Designing a minibinder against a sterol carrier protein domain

The target is a sterol carrier protein domain-containing protein from Lacticaseibacillus paracasei.

Target sequence: MCATIKPYMMARIVNLKNFFYKYPAPQDAKADLVFRLHDDNIADNDGYWHLCVSDDGIELEKVEQSSESVEISIQQLSKIFMVAQTATGLARRGQIIATAEEAAELDSVRVKQSPSLVDYF

Starting binder: PSIKERLLEVLKRAEEDPSISPEDTFNEIVKIVNEYKEELENPKELTVPEGNFNVRIKAGGNIIVFFRYEQ

The two are predicted to dock like this:
């Protein structure tokens, strides 16, 4: 028997700006994209967000609207940055709407070697 | 009431009522954390264990981790 004390676990981001402000992105991470974030439970998160990541750090600002955006829910965004899921994998499964280039940009921001991002935060 | 008291009430109800799904419980937790967001802006962690559940609010309310242990 593979006896384990593993819980059923759900995790999510609540404060988007504070989460990314503290997020330890790799030094070579690079992204400049807009995502349409869906959050049925926290209205302040719901909307269009412009993510810029460079060697100067992470900048995240809510914007009014964009004609070109990644489509993503807070659940899927949390999977990418808190759990070991890739944006490329989610896009291939149709769980987010992103081009291969957009998914690769998101994946460049992910912490490279963390067994559990939940424990880091 | 305090955020801890609100969270305990939600967890006790979820333990007593089998019609409440873990997803519904989690969504209630999210709403409560959002209501208390200003109180949680200071950097601290809050852990609320109750029965088979554990809620952890980390990094000043930046994230929620919800566990349900099997009996």
């Amino acid at each position: 028997m593979c006896a384990t004390i593993k819980p059923y676990m759900m995790a999510r981001i609540v404060n988007l700006k504070n989460f990314f402000y503290k997020y330890p992105a790799p030094q070579d991470a690079k992204a400049d994209l807009v995502f349409r974030l869906h959050d049925d439970n926290i209205a302040d998160n719901d909307g269009y967000w412009h993510l810029c990541v460079s060697d100067d750090g992470i900048e995240l600002e809510k914007v009014e609207q964009s004609s070109e955006s990644v489509e993503i829910s807070i659940q899927q965004l949390s999977k990418i940055f808190m759990v070991a899921q890739t944006a490329t994998g989610l896009a291939r499964r149709g769980q987010i709407i992103a081009t291969a280039e957009e998914a690769a940009e998101l994946d460049s921001v992910r912490v490279k070697q963390s067994p559990s991002l939940v424990d880091y935060f | 009431p305090s955020i801890k008291e609100r969270l305990l009430e939600v967890l006790k109800r979820a333990e007593e009522d089998p019609s409440i799904s873990p997803e519904d419980t989690f969504n209630e937790i999210v709403k409560i954390v959002n209501e208390y967001k200003e109180e949680l802006e200071n950097p601290k962690e809050l852990t609320v264990p109750e029965g088979n559940f554990n809620v952890r609010i980390k990094a000043g309310g930046n994230i929620i981790v919800f566990f349900r242990y099997e009996q």

All structures and binding effects described here are predicted by computation, not measured in a laboratory.

Round 1. Binder I63, on the third strand, rests against target F19, M82 and F121. What does I63->V do?

Prediction: The design ranks higher and becomes the parent, the design on which further changes are made. V63 keeps target F19 and M82 but lets go of F121. Further along the strand, binder F66 and R68 gain target Y8 and I5, while binder Y69 loses target P7. A smaller hydrophobic side chain may let the strand settle more comfortably.

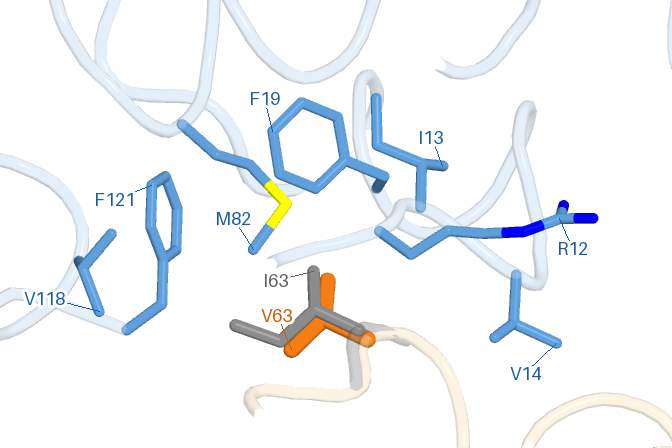
I63->V near target F19, M82 and F121, with the old side chain gray, the new one orange and target residues blue. These views use one predicted model apiece and draw its polar contacts as dashes; the text counts only contacts that most of the models share.

Round 2. On the binder's second strand, K58 lies against target F121 and hydrogen bonds to its backbone. How does K58->V compare?

Prediction: The effect is negative, so the parent stays. V58 only grazes target V118. Valine is shorter than lysine and has no side-chain hydrogen bond donor, which may be the cost in this setting.

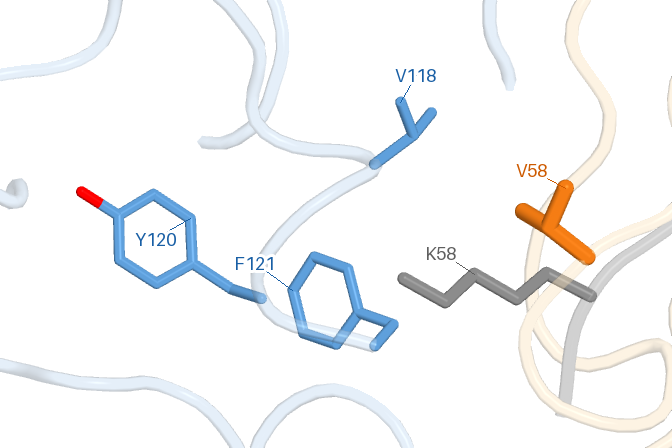
K58->V beside target V118, Y120 and F121.

Round 3. P22, in the binder's second helix, touches target Y8. What comes of P22->W?

Prediction: The ranking holds about level, and the change is not kept. W22 meets target M10 instead of Y8, and other contacts reshuffle, so gains and losses may cancel.

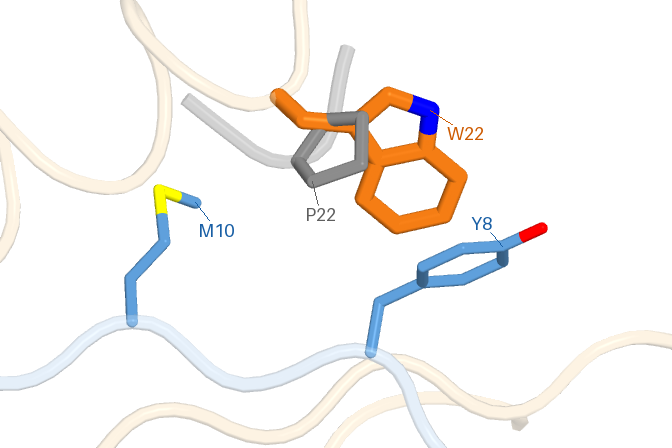
P22->W with target Y8 and M10.

Round 4. Binder N62 forms backbone hydrogen bonds with target V14 and N15, while binder I64 does so with target R12 and leans on V14. What happens with N62->I and I64->T together?

Prediction: The pair ranks lower and is dropped. The binder shifts, both positions lose their backbone bonds, and binder V63 leaves target F19 and M82. Disturbed strand pairing is the likely cause, though neither change can be singled out.

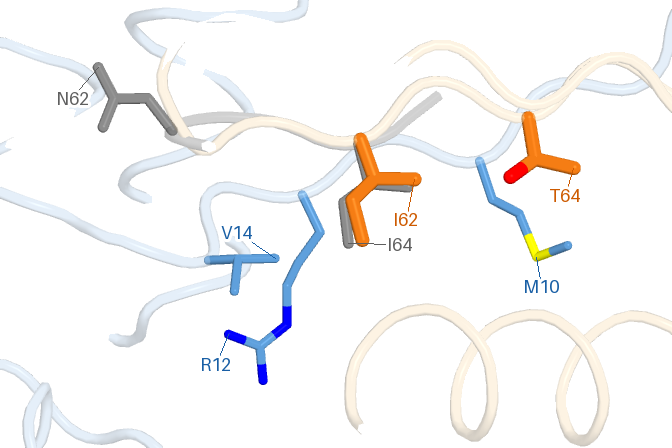
N62->I and I64->T near target M10, R12 and V14, with the old binder laid onto the new pose.

Round 5. Binder N62 pairs with target V14 and N15, binder V65 touches target M9, and binder Q71 skims target A3 and I5. Where do N62->Q, V65->Q and Q71->F lead?

Prediction: The effect is strongly negative, and the parent remains. No reliable binding arrangement emerges, so there are no new contacts to interpret. Polar glutamine may be a poor neighbor for target M9, but that is only a guess among three changes.

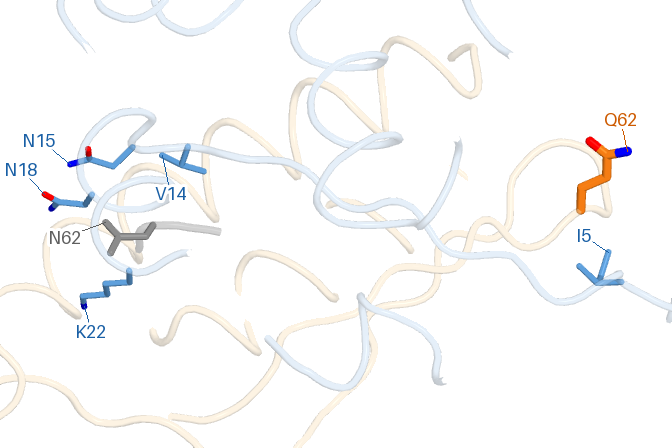
N62->Q near target V14, N15 and N18, with the variant laid onto the earlier design's pose.

Round 6. F53, on the binder's second strand, just brushes target Y8. Does the added hydroxyl of F53->Y matter?

Prediction: This variant ranks lower and is set aside. Y53 has no lasting contact with the target, while binder N62 gains a hydrogen bond to target N18. The contacts do not explain the drop.

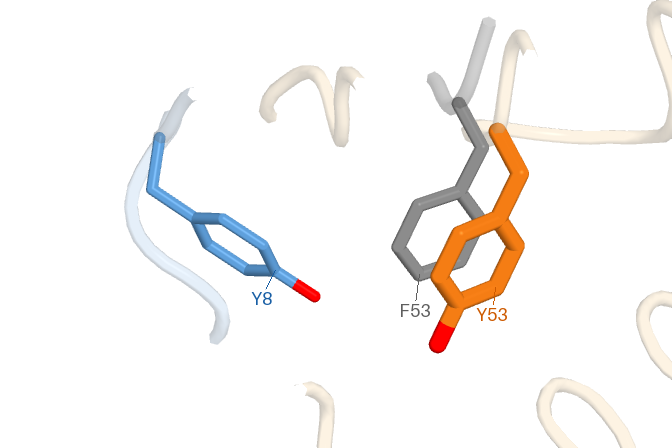
F53->Y beside target Y8.

Round 7. N34, in the binder's second helix, sits against target I42. What is the effect of N34->L?

Prediction: It is strongly negative, and N34 stays. L34 touches both target N41 and I42, but binder V30 loses I42. Leucine may crowd its helical neighbor away from this loop, although that hardly accounts for so large a fall.

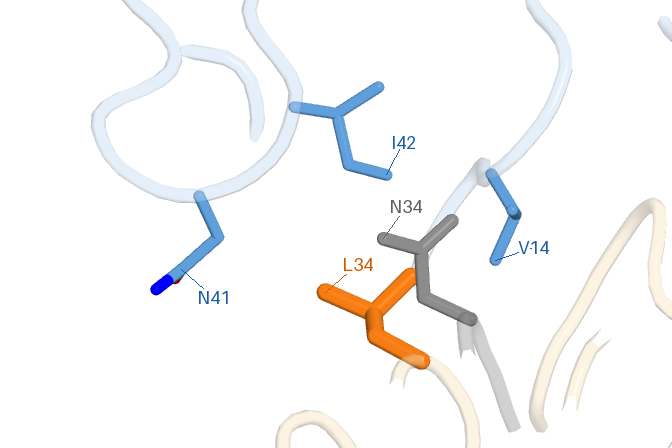
N34->L with target V14, N41 and I42.

Round 8. Binder P22 touches target Y8, and binder N62 pairs with the backbone of target V14 and N15. How do P22->W and N62->T fare together?

Prediction: They rank higher, and both enter the parent. W22 now spans target Y8, M9 and M10. T62 keeps the backbone bonds, adds contact with target N18 and F19, and hydrogen bonds to N18. Since P22->W alone was neutral, threonine probably supplies the gain or enables W22 to contribute. Its branched shape suits a strand, and its hydroxyl suits a polar neighbor.

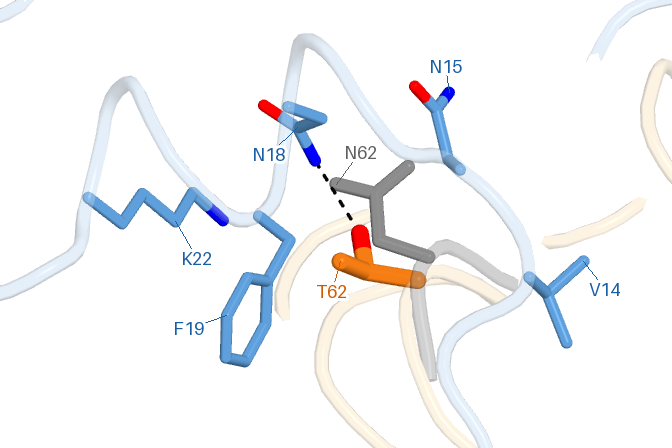
N62->T among target V14, N15, N18 and F19.

Round 9. Just past the binder's third strand, Y69 lies against target P7. What follows from Y69->I?

Prediction: The design ranks far lower, so tyrosine is retained. I69 loses target P7 and makes only glancing contact with T4 and I5. Aromatic rings stack well against proline, and isoleucine probably cannot replace that flat surface.

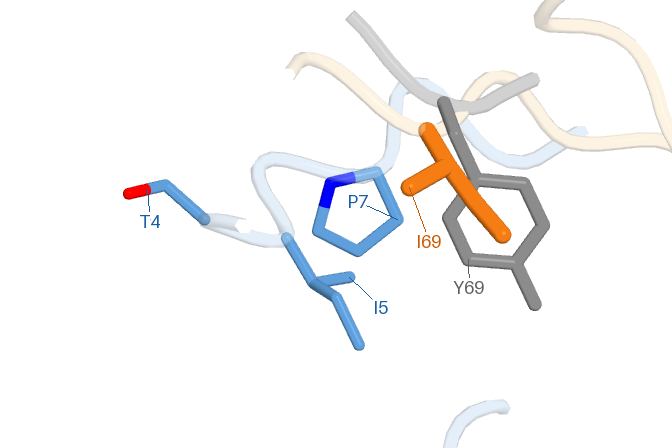
Y69->I near target T4, I5 and P7.

Round 10. E50, on the binder's first strand, has no regular target partner. Binder K58 now hydrogen bonds to the backbone of target V118 and touches F121. What about E50->L with K58->V?

Prediction: The effect is negative, and neither is adopted. L50 stays clear of the target, and V58 touches target F121 without the hydrogen bond. The result resembles round 2, so the lysine's removal may be responsible.

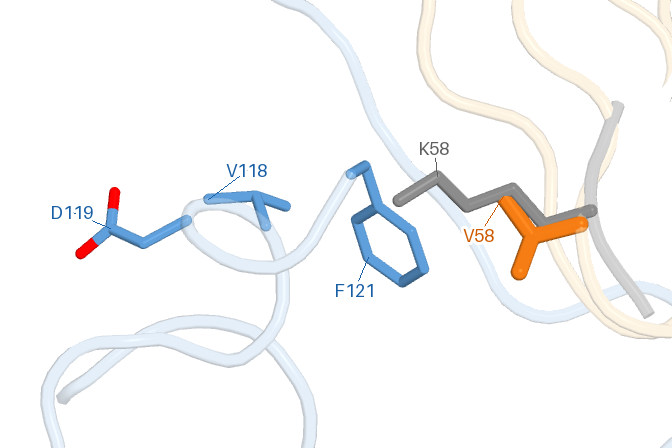
K58->V with target V118, D119 and F121.

Round 11. Binder loop residues P43 and N52 make no consistent target contact, while binder K58 engages target V118 and F121. How does the combination of P43->M, N52->K and K58->V rank?

Prediction: It ranks higher, and all three carry forward. V58 nestles against target V118, binder V33 gains target V14, and M43 and K52 remain off the interface. The lysine's hydrogen bond is evidently dispensable here. The loop changes may adjust the binder so that valine fits, but the contacts do not settle which change helps.

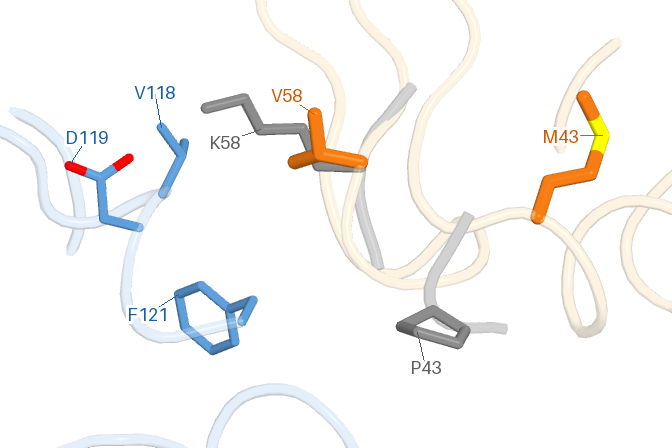
K58->V and P43->M, shown with target V118, D119 and F121.

Round 12. F26, in the binder's second helix, covers target M10, A11 and R12. What does F26->I bring?

Prediction: There is little difference, and the parent keeps F26. I26 reaches only target M10, and binder W22 loses target Y8 and M9. A smaller hydrophobic residue seems tolerated despite the thinner contact.

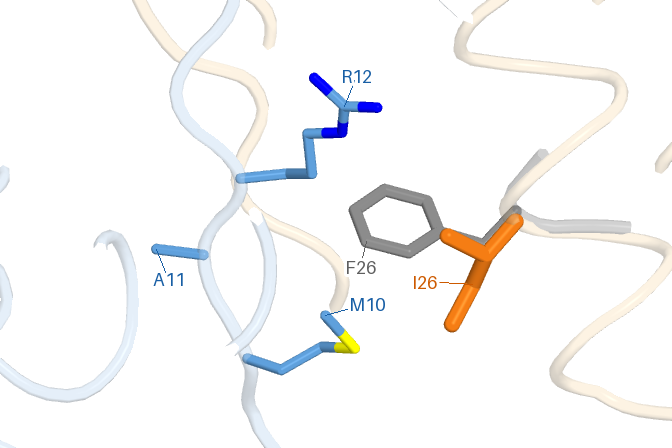
F26->I facing target M10, A11 and R12.

Round 13. Binder E50 is away from the interface, and binder V65, on the third strand, touches target M9. What results from E50->L and V65->W?

Prediction: The effect is positive, making this the new parent. W65 extends across target M9, A11 and M82, while L50 still has no target partner. The broad ring plausibly fills a hydrophobic patch that valine only partly covered, though a contribution from L50 cannot be excluded.

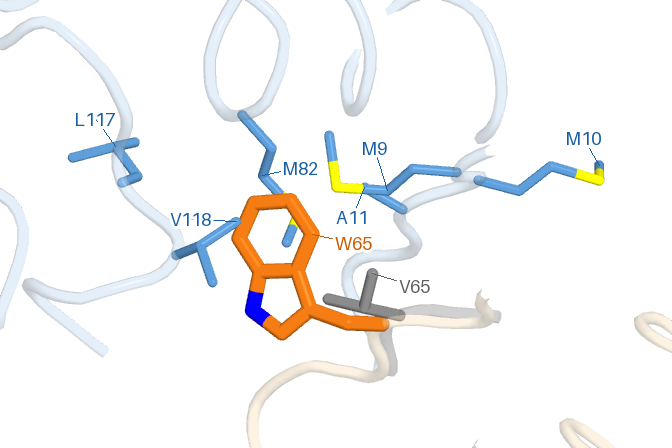
V65->W among target M9, A11 and M82.

Round 14. N27, in the binder's second helix, makes faint contact with target N41. How does N27->Y play out?

Prediction: The ranking is essentially unchanged, and the parent stands. Y27 hydrogen bonds to the backbone of target D40, and both touches and bonds through its own backbone to target N41. These polar contacts may merely replace bonds to water.

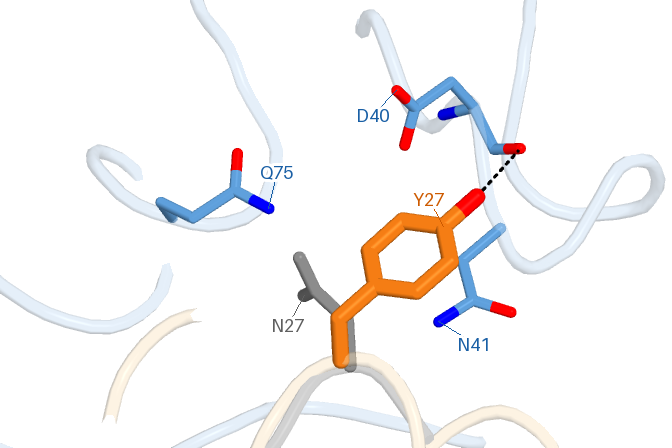
N27->Y beside target D40 and N41.

Round 15. Binder loop residue G61 skims target V14 and N15, and binder V63 sits against target F19, M82 and F121. What do G61->I and V63->H do?

Prediction: They rank far lower and are discarded. I61 makes no stable target contact. H63 keeps target F19 and M82 and hydrogen bonds to D119, but loses F121, and binder T62 loses its bond to target N18. Histidine may be too polar for this spot, or the loop may need glycine's flexibility.

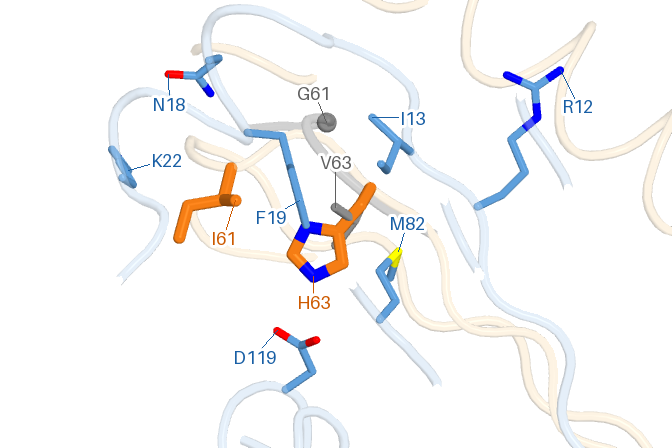
V63->H and G61->I near target N18, F19, M82 and D119.

Round 16. Binder V30 touches target R12 and I42, while binder T62 contacts target N15, N18 and F19 and hydrogen bonds to N18. What is the outcome of V30->T with T62->F?

Prediction: The effect is negative, leaving the parent in place. T30 keeps the same partners. F62 preserves the backbone pairing and reaches target K22, but cannot make the side-chain bond to N18. That loss, or a new hydroxyl beside hydrophobic target I42, could explain the decline.

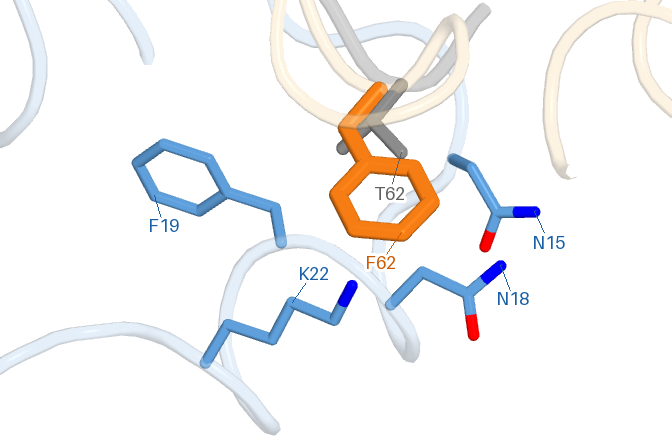
T62->F with target N15, N18, F19 and K22.

Round 17. Binder R56 lightly contacts target V118 and F121, and binder R68 rests on target Y8 and pairs with its backbone. How do R56->A and R68->I compare with the parent?

Prediction: The variant ranks much lower, so both arginines stay. A56 is out of touch with the target. I68 preserves the contacts with target Y8, yet binder W22 loses target Y8, M9 and M10. This indirect loss may matter, as may the removal of two positive charges.

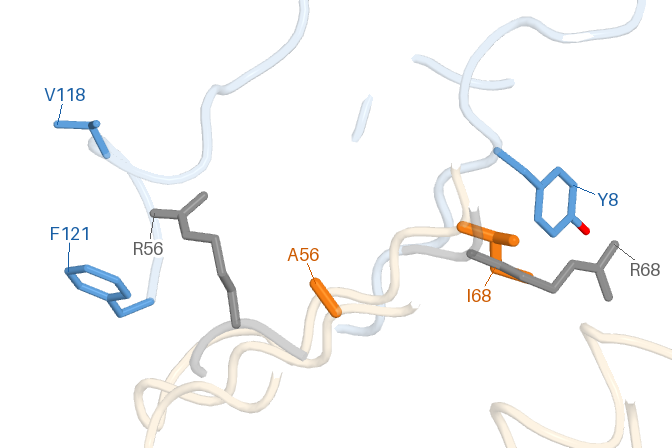
R68->I and R56->A near target Y8, V118 and F121.

Round 18. Binder G61 lies at the fringe of target V14 and N15, and binder F66 forms a backbone bond with target M10. What happens with G61->N and F66->L?

Prediction: The effect is sharply negative, and the pair is not kept. N61 gains contact with target V14 and a backbone bond to N15, and L66 still pairs with target M10. However, binder V33 loses target V14 and binder R68 no longer rests on target Y8. Glycine's flexibility or the ring's support of the binder's fold may be needed, but the contacts leave this open.

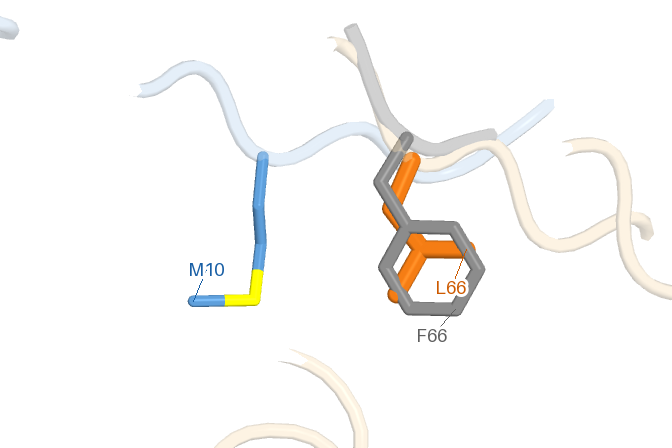
F66->L opposite target M10.

Round 19. Binder R56 grazes target V118 and F121, and binder E70 touches target Y8. What do R56->K and E70->D change?

Prediction: The effect is neutral, and the parent is retained. K56 still brushes target V118, and D70 still meets target Y8. Both changes preserve charge, which may be why they are tolerated.

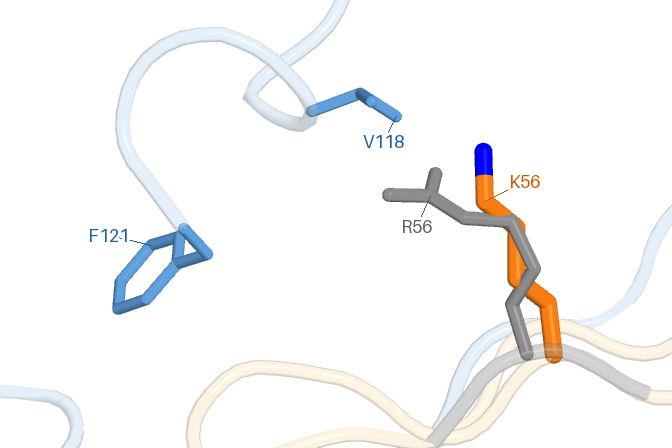
R56->K beside target V118 and F121.

The best design overall comes from round 13 and carries P22->W, P43->M, E50->L, N52->K, K58->V, N62->T, I63->V and V65->W. It ranks far higher than the start, and its interface is predicted with confidence.

Final binder: PSIKERLLEVLKRAEEDPSISWEDTFNEIVKIVNEYKEELENMKELTVPLGKFNVRIVAGGTVIWFFRYEQ

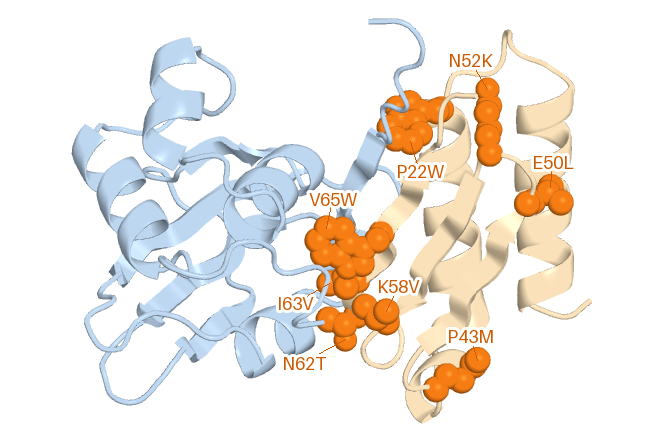
The final complex, with the target pale blue, the binder pale orange and side chains that differ from the start as orange spheres.

The predictions favor a binder strand that pairs with the target's edge, with binder positions 62, 64, 66 and 68 bonding to the backbone of target V14 and N15, R12, M10 and Y8, respectively. Along that strand they favor threonine at 62 to bond with target N18, a small hydrophobic residue at 63 against target F19 and M82, a broad aromatic at 65 over target M9, A11 and M82, and tyrosine at 69 against target P7.

The binder's second helix completes the modelled interface. W22 and F26 cover target Y8 through R12, with isoleucine also tolerated at 26. Binder V30 and V33 offer compact hydrophobic surfaces to target I42 and V14, binder N34 also meets I42, and binder K37 forms a salt bridge with target D44. Valine at binder position 58 is favored only in company with the loop changes at 43 and 52.

The predictions argue against the single changes N34->L, F53->Y and Y69->I. More tentatively, since these changes came in groups, they discourage polar residues at binder positions 63 to 65, replacing G61 or F66, and removing the charges at 56 and 68 together. Extra contacts alone do not guarantee better predicted binding, so each change is best judged by what its neighbors keep as well.